# Designing a nanobody against antibiotic biosynthesis monooxygenase

The chosen site on antibiotic biosynthesis monooxygenase poses a problem of mixed chemistry. Two helical stretches and a loop present charged side chains alongside methionines, prolines and other nonpolar residues. Covering the nonpolar surface can favor association, but burying a charge without a partner is costly.

Target sequence: MFIVHVDFDVAPQDRPHALAVLRMEVEDVRALPGCRSFAPYPDPANPSRISIVHEWETTEAFAAYAASEAFARSGEELRPLMTAPPSSRRFDATLIEDRA

Starting nanobody: QVQLQESGGGLVQAGGSLRLSCAASGSISSFILMGWYRQAPGKEREFVATISRGGRTVYADSVKGRFTISRDNAKNTVYLQMNSLKPEDTAVYYCAVRQLRGGSYYGGKRYWGQGTQVTVSS

The two are predicted to dock like this:
């Protein structure tokens, strides 16, 4: 399983706008082949921070998303709001346990 | 420099409609985002609606379904159609654009218009 954590900052007054952009893409991204989850979050302790956690069956599925129109459109709308380049941490992971 | 000229504000009764216009100096195809913000007395300026260069629109939850943003490239103009207006929509409405500068990939320069007053009476 391929996991990606994306983190970036916007001016605090721009965060509602950035989240609105991401909400518009959520259903389309979750419908892409091999997408297991795609979840944007505001950081409650840092009013500038948005985090996106997404999970893919394969690195190829993630690469197809990164080449998609949904990715390109979100990037065009989000990059002007970002105060610095985003960070992207990527993991090759095996599910060990799924318990409540 | 980028110059923005808003028009179309005014006084209207609740339930009414207004159409705001924003004429830009230069081709609007050079702007990566164009949009409308508003500021009520004693409050911070807030996002209302944006339209991207590709035509994708984004709305604040408070106006979704009532307001429509659009653009006319031939006239270099962005519009905000405001329907079903409420007293809480009373504010100064600002046109804004964002343009990437100097090859910067992030933090595009934001330019503001002078604002147009919208007043919705109950």
């Amino acid at each position: 399983m391929f996991i990606v954590h994306v983190d970036f900052d916007v001016a605090p007054q721009d965060r509602p706008h950035a989240l609105a952009v991401l909400r518009m893409e959520v259903e389309d991204v979750r419908a892409l082949p091999g997408c297991r989850s795609f979840a944007p979050y505001p950081d409650p302790a840092n009013p500038s921070r948005i985090s996106i956690v997404h999970e893919w069956e394969t690195t190829e599925a993630f690469a197809a998303y990164a080449a998609s129109e949904a990715f390109a459109r979100s990037g065009e709308e989000l990059r002007p709001l970002m105060t610095a380049p985003p960070s992207s941490r990527r993991f090759d992971a095996t599910l060990i346990e799924d318990r409540a | 420099q980028v110059q923005l000229q808003e028009s179309g504000g005014g006084l209207v009764q609740a339930g009414g409609s207004l159409r705001l216009s924003c004429a830009a100096s230069g081709s609007i195809s050079s702007f990566i985002l164009m949009g409308w913000y508003r500021q009520a007395p004693g409050k911070e300026r807030e996002f209302v609606a944006t339209i991207s260069r590709g035509g994708r629109t984004v709305y604040a939850d408070s106006v979704k379904g009532r307001f429509t943003i659009s653009r006319d490239n031939a006239k270099n103009t962005v519009y905000l159609q405001m329907n079903s207006l409420k007293p809480e929509d009373t504010a100064v409405y600002y046109c804004a654009v964002r343009q990437l500068r100097g090859g910067s990939y992030y933090g595009g320069k934001r330019y503001w218009g002078q604002g147009t007053q919208v007043t919705v009476s109950s």

All structures and outcomes here come from computation, so they are plausible predictions that no measurement has confirmed. Numbering runs sequentially along each chain, without an antibody numbering scheme. Target residues are labelled as such, and all others belong to the binder.

Initially, CDR1 lies against target E77 and P80, CDR2 spans both helical stretches, and CDR3 reaches the target loop from M82 to P86. Each candidate is built on, and compared with, the parent: the best design so far.

## T50Y + T57L + Y59L + R98F

The T50Y + T57L + Y59L + R98F variant shows essentially unchanged predicted binding, and the parent stays. In CDR2, Y50 still touches target H17 but lacks threonine's hydrogen bond, while positions 57 and 59 remain peripheral. In CDR3, F98 trades a salt bridge to target D14 and a hydrogen bond to target P80 for packing on target P80 and L81. Framework Y37 gains a hydrogen bond to target D14, which may compensate.

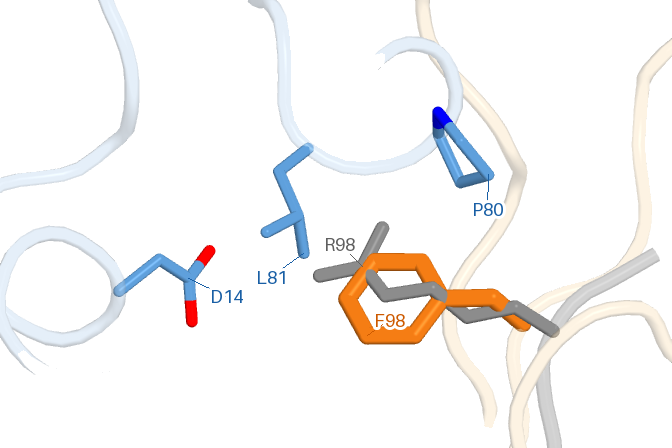
R98F beside target D14, P80 and L81, with the old side chain gray, the new one orange and target residues blue. In every panel, a dashed line is a polar contact in that particular model; the discussion ignores those that don't recur across predictions.

## G54R + R56S + Y106R + R110G

Think of G54R + R56S + Y106R + R110G as a predicted downgrade, leaving the parent in place. R54 gains salt bridges to target E69 and E76, but S56 and G110 give up those to target E25 and D14. R106 also loses tyrosine's broad contact with the target loop. The losses apparently outweigh the new charge pairs.

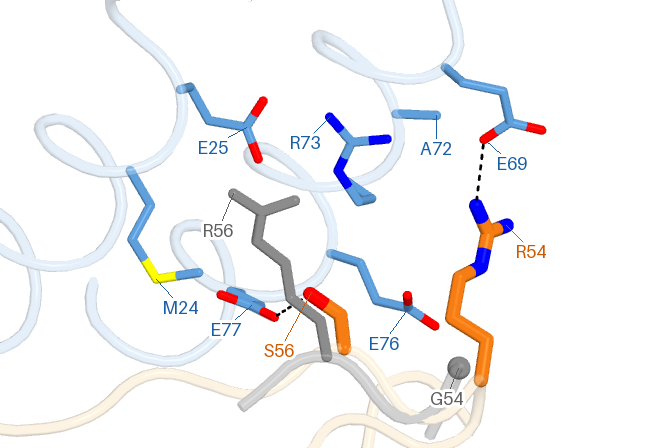
R56S and G54R with target M24, E25, E69, R73, E76 and E77.

## Y59F

With Y59F, predicted affinity stays about where it was, so the parent is kept. Either ring only grazes target A20, suggesting that the hydroxyl of this CDR2 tyrosine does little for the interface.

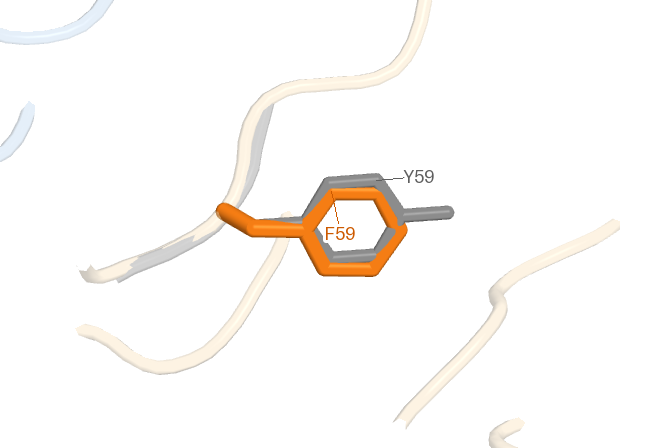
Y59F, with no target residue near enough to draw.

## Y106R

The modelled affinity of Y106R comes out behind the parent's, and the mutation is dropped. At this CDR3 position, tyrosine lies across target R79, M82, A84, P85 and P86, whereas arginine merely brushes target M82. G107 also loses its backbone hydrogen bond to target R79. A flat ring probably suits this largely nonpolar patch better than a flexible cation does.

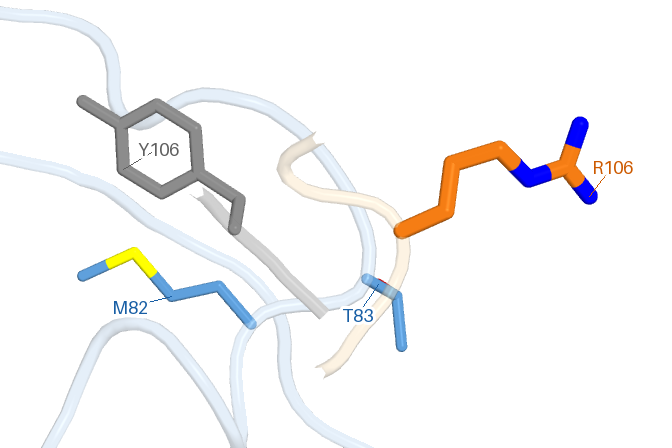
Y106R near target M82 and T83, with the old binder laid onto the new pose.

## Y106Q + G107V

Predicted affinity after Y106Q + G107V stands below that of the parent, which is retained. Glutamine scarcely reaches target M82, and V107 loses glycine's backbone hydrogen bonds to target R79 and M82. Y105 picks up contact with target P85 and P86, apparently too little to make up the difference.

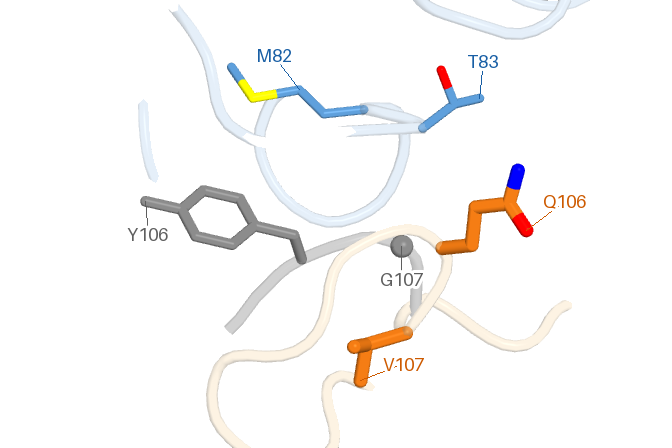
Y106Q and G107V near target M82 and T83, with the old binder laid onto the new pose.

## T50R + Y106G

The T50R + Y106G variant shows sharply reduced predicted binding and is discarded. It has no reliable modelled placement, so only the parent's contacts can guide us. Glycine removes the ring that covers the target loop, and arginine puts bulk and charge where threonine hydrogen-bonds to target H17. Either could be responsible.

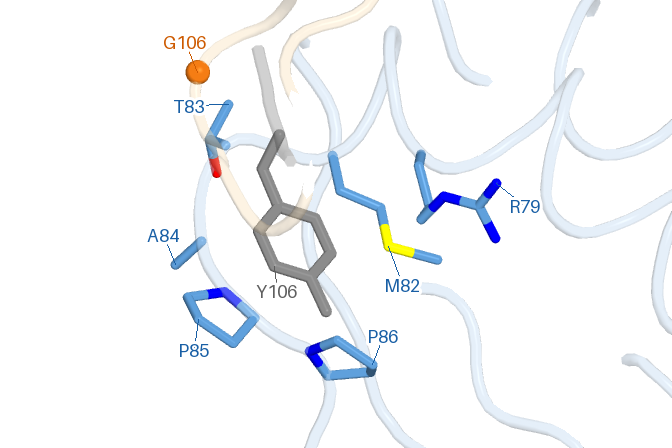
Y106G against target R79 and M82 through P86, with the variant laid onto the parent's pose.

## G54Y + R56K + Y106E + R110N

Think of G54Y + R56K + Y106E + R110N as a large predicted downgrade; the parent stays. The binding geometry is too uncertain to assign new contacts. K56 conserves its charge and Y54 adds bulk near target E76, while N110 removes the charge that pairs with target D14. E106 offers a carboxylate to a mostly nonpolar patch, a plausible but unproven cause.

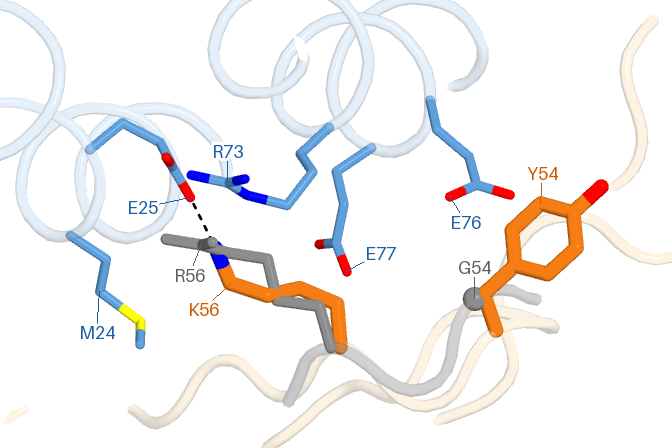
R56K and G54Y with target M24, E25, R73, E76 and E77.

## R53S

With R53S, computed affinity holds roughly steady, and the parent is unchanged. Serine abandons this CDR2 position's salt bridge to target E76, and R56 loses contact with target M24. The bridge seems dispensable, perhaps because water competes well for both charges.

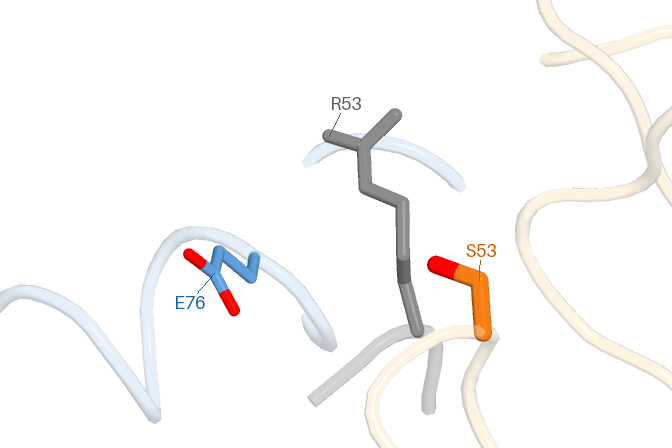
R53S beside target E76.

## G108A

The predicted affinity of G108A comes out ahead, making it the new parent. Where glycine hardly meets target P80, this CDR3 alanine packs against it and forms a backbone hydrogen bond with it, although G107 loses its bond to target R79. The methyl group probably adds nonpolar contact while restricting a flexible backbone.

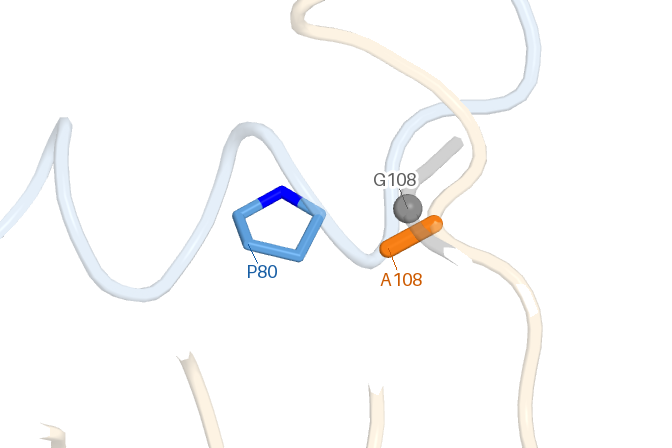
G108A beside target P80.

## T57L + V58T

Modelled affinity after T57L + V58T stands about level with the parent's, and neither mutation is kept. Position 57 still only skims target M24. Threonine, shaped much like valine, preserves packing on target A20, V21 and M24 and adds a hydrogen bond to target E77. That bond may only repay the cost of taking the hydroxyl out of water.

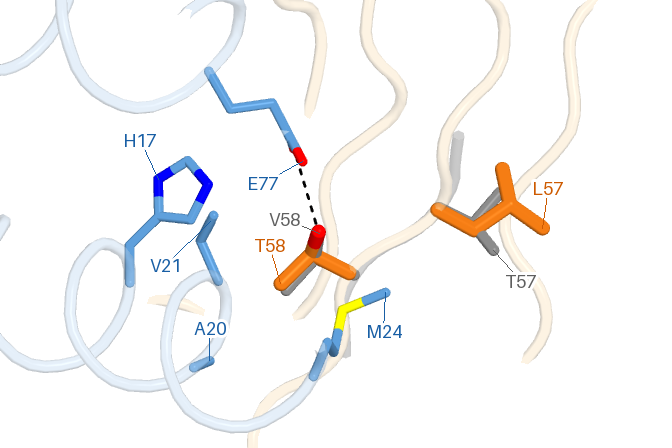
V58T and T57L with target H17, A20, V21, M24 and E77.

## T57N + R110V

The T57N + R110V variant shows improved predicted binding and becomes the parent. Local contacts do not explain this: N57 remains marginal, and V110 loses the salt bridge to target D14. Elsewhere, S52 gains a hydrogen bond to target E77 and R53 pairs with target E76, while Y106 loses some packing. The interface may have shifted, but neither mutation can be credited alone.

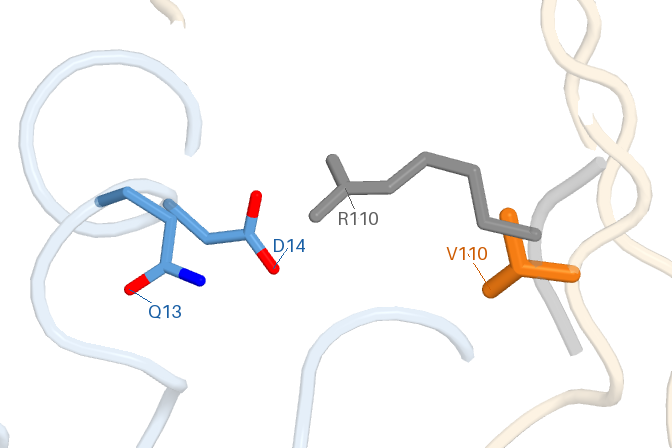
R110V near target Q13 and D14.

## L33Y + Y105P

Think of L33Y + Y105P as neutral for predicted binding, so the parent stands. In CDR1, Y33 exchanges leucine's contact with target P80 for target H17 and L81, and hydrogen-bonds to the backbone of target E77. In CDR3, P105 still packs on target R79 but loses tyrosine's hydrogen bond to it and its contact with target P86. Gains and losses appear to cancel.

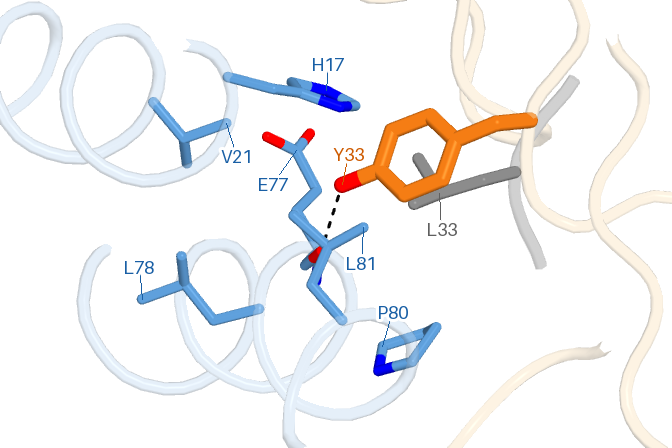
L33Y among target H17, V21, E77, L78, P80 and L81.

## I28L + G54K + Y105P + G107N

With I28L + G54K + Y105P + G107N, predicted affinity rises, and all four mutations pass into the new parent. L28 stays off the interface, while K54 forms a salt bridge to target E76 as R53 loses its own. N107 keeps the backbone bond to target M82, loses that to target R79 and adds packing on target T83. P105 makes fewer contacts but may stiffen CDR3, and Y106 regains target R79 and P86. The gain belongs to the set as a whole.

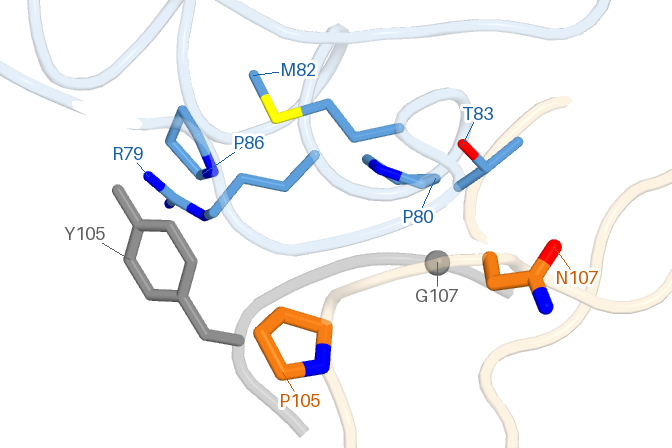
G107N and Y105P with target R79, P80, M82, T83 and P86.

## L33Y + N57P

The computed affinity of L33Y + N57P comes out about even with the parent's, and neither mutation is adopted. Y33 keeps leucine's contacts, reaches target H17 and hydrogen-bonds to the backbone of target E77, but S52 loses its packing on that glutamate. P57 remains peripheral. Extra contacts need not mean a better interface.

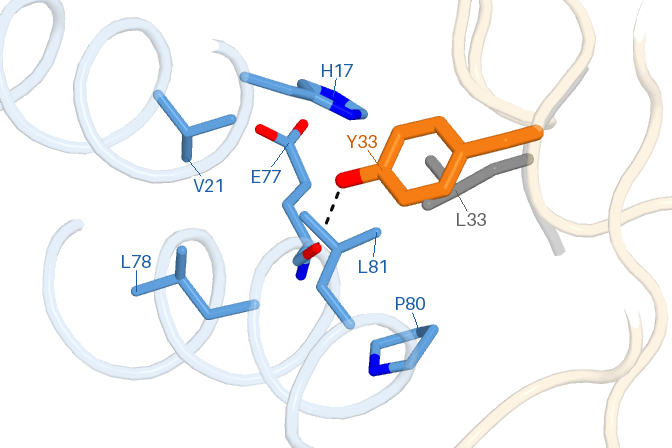
L33Y with target H17, V21, E77, L78, P80 and L81.

## I32S + L33F + R56P + Y106W

Predicted affinity after I32S + L33F + R56P + Y106W stands far below the parent's, and the candidate is set aside. W106 still covers the target loop, S32 still touches target P80, and F33 swaps target E77 for target H17. The clearest loss is in CDR2, where P56 gives up salt bridges to target E25 and E77. Proline may also strain that loop, though its effect is not isolated.

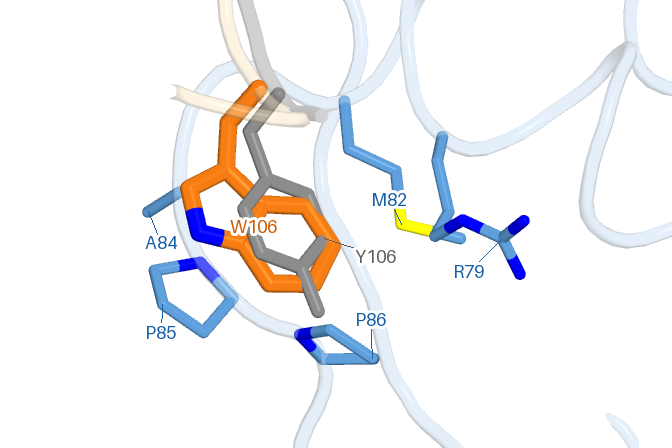
Y106W against target R79, M82, A84, P85 and P86.

## K54Y + Y106G

The K54Y + Y106G variant shows greatly reduced predicted binding, so the parent remains. Y54 touches target E76 but cannot pair with its charge. G106 makes a backbone bond to target M82 in place of the ring's packing, while N107 loses its hold on target M82 and T83. P105 covers part of the vacated surface, apparently inadequately.

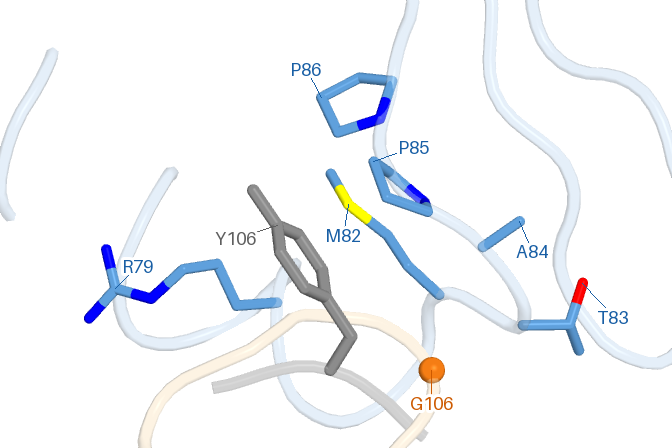
Y106G beside target R79 and M82 through P86.

## L33S + Y106V

Think of L33S + Y106V as a steep predicted downgrade, with no change of parent. Serine loses leucine's packing on target E77, P80 and L81, and the K54 salt bridge disappears. Valine retains much of the contact with the target loop, though not with target P86. Shrinking both side chains probably leaves the interface loosely filled.

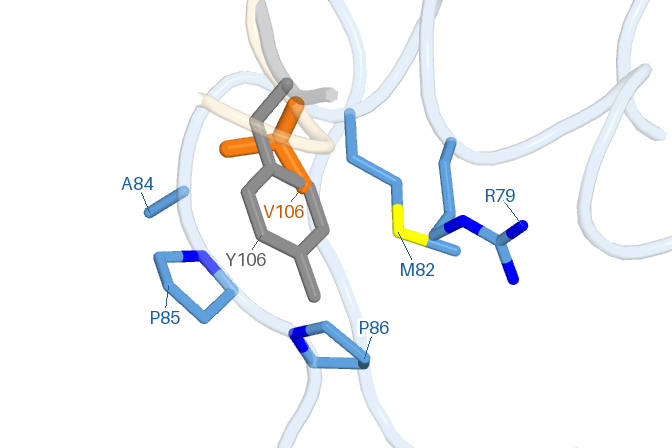
Y106V beside target R79, M82, A84, P85 and P86.

## T50V + N57L + V58M + A108I

With T50V + N57L + V58M + A108I, modelled affinity falls a long way, and the parent is kept. V50 cannot hydrogen-bond to target H17, L57 makes no lasting contact, and M58 touches the same residues as valine. I108 still meets target P80, but the backbone bonds from positions 107 and 108 vanish. Added bulk may prevent the close approach they require.

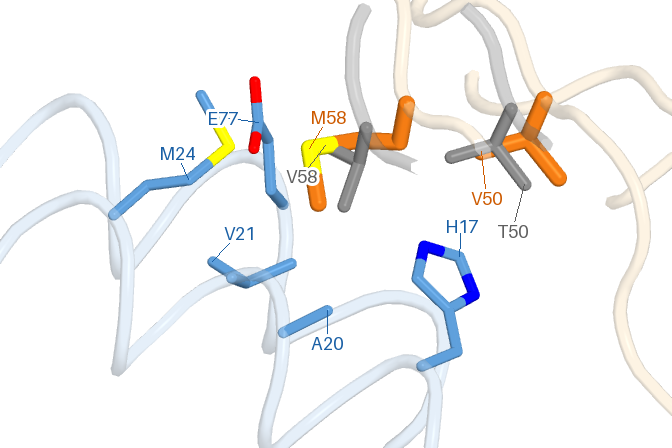
V58M and T50V with target H17, A20, V21, M24 and E77.

## R56P + R98F

The predicted affinity of R56P + R98F comes out far behind the parent's, and both mutations are dropped. Packing on target M24 and L81 survives, but salt bridges to target E25, E77 and D14 are lost. Because R98F is tolerated in an earlier combination, R56P is the likelier cause, although the backgrounds differ.

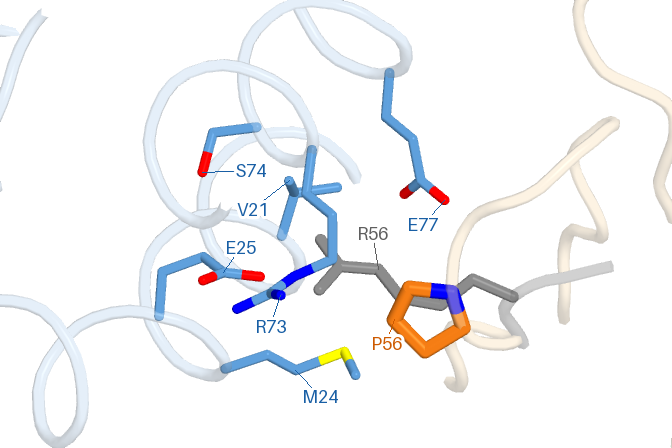
R56P with target V21, M24, E25, R73, S74 and E77.

## What this target wants

The best design carries I28L + G54K + T57N + Y105P + G107N + A108 in place of G108 + R110V. Its predicted binding is far better than that of the starting nanobody, and its interface is modelled with confidence.

Final nanobody: QVQLQESGGGLVQAGGSLRLSCAASGSLSSFILMGWYRQAPGKEREFVATISRKGRNVYADSVKGRFTISRDNAKNTVYLQMNSLKPEDTAVYYCAVRQLRGGSPYNAKVYWGQGTQVTVSS

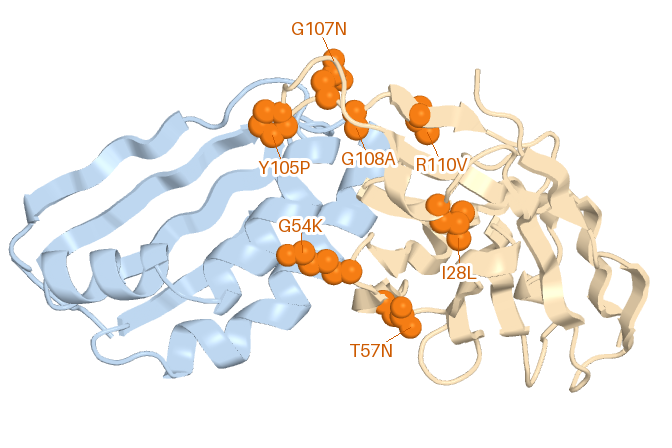
The final complex, with the target pale blue, the binder pale orange and side chains that differ from the start as orange spheres.

The predictions favor tyrosine at 106, spread over target R79 and the loop beyond it. Every candidate replacing it fares worse, though only Y106R is tested alone. Nearby, they favor a small alanine at 108 against target P80, with the backbones of 107 and 108 hydrogen-bonded to target M82 and P80.

Along the helices, the predictions favor a substantial hydrophobic side chain at 33, valine or similarly shaped threonine at 58, and T50 and F47 against target H17. Positive charge suits the acidic residues, with R56 facing target E25 and E77, K54 facing target E76 and R98 facing target D14. Most of these preferences rest on contacts and combined mutations. Positions 57 and 59 look permissive, and the salt bridges from 53 and 110 appear expendable.

The predictions argue against small or charged residues at 106, proline at 56, serine at 33 and bulk at 108, and they give little reward for extra polar contacts alone.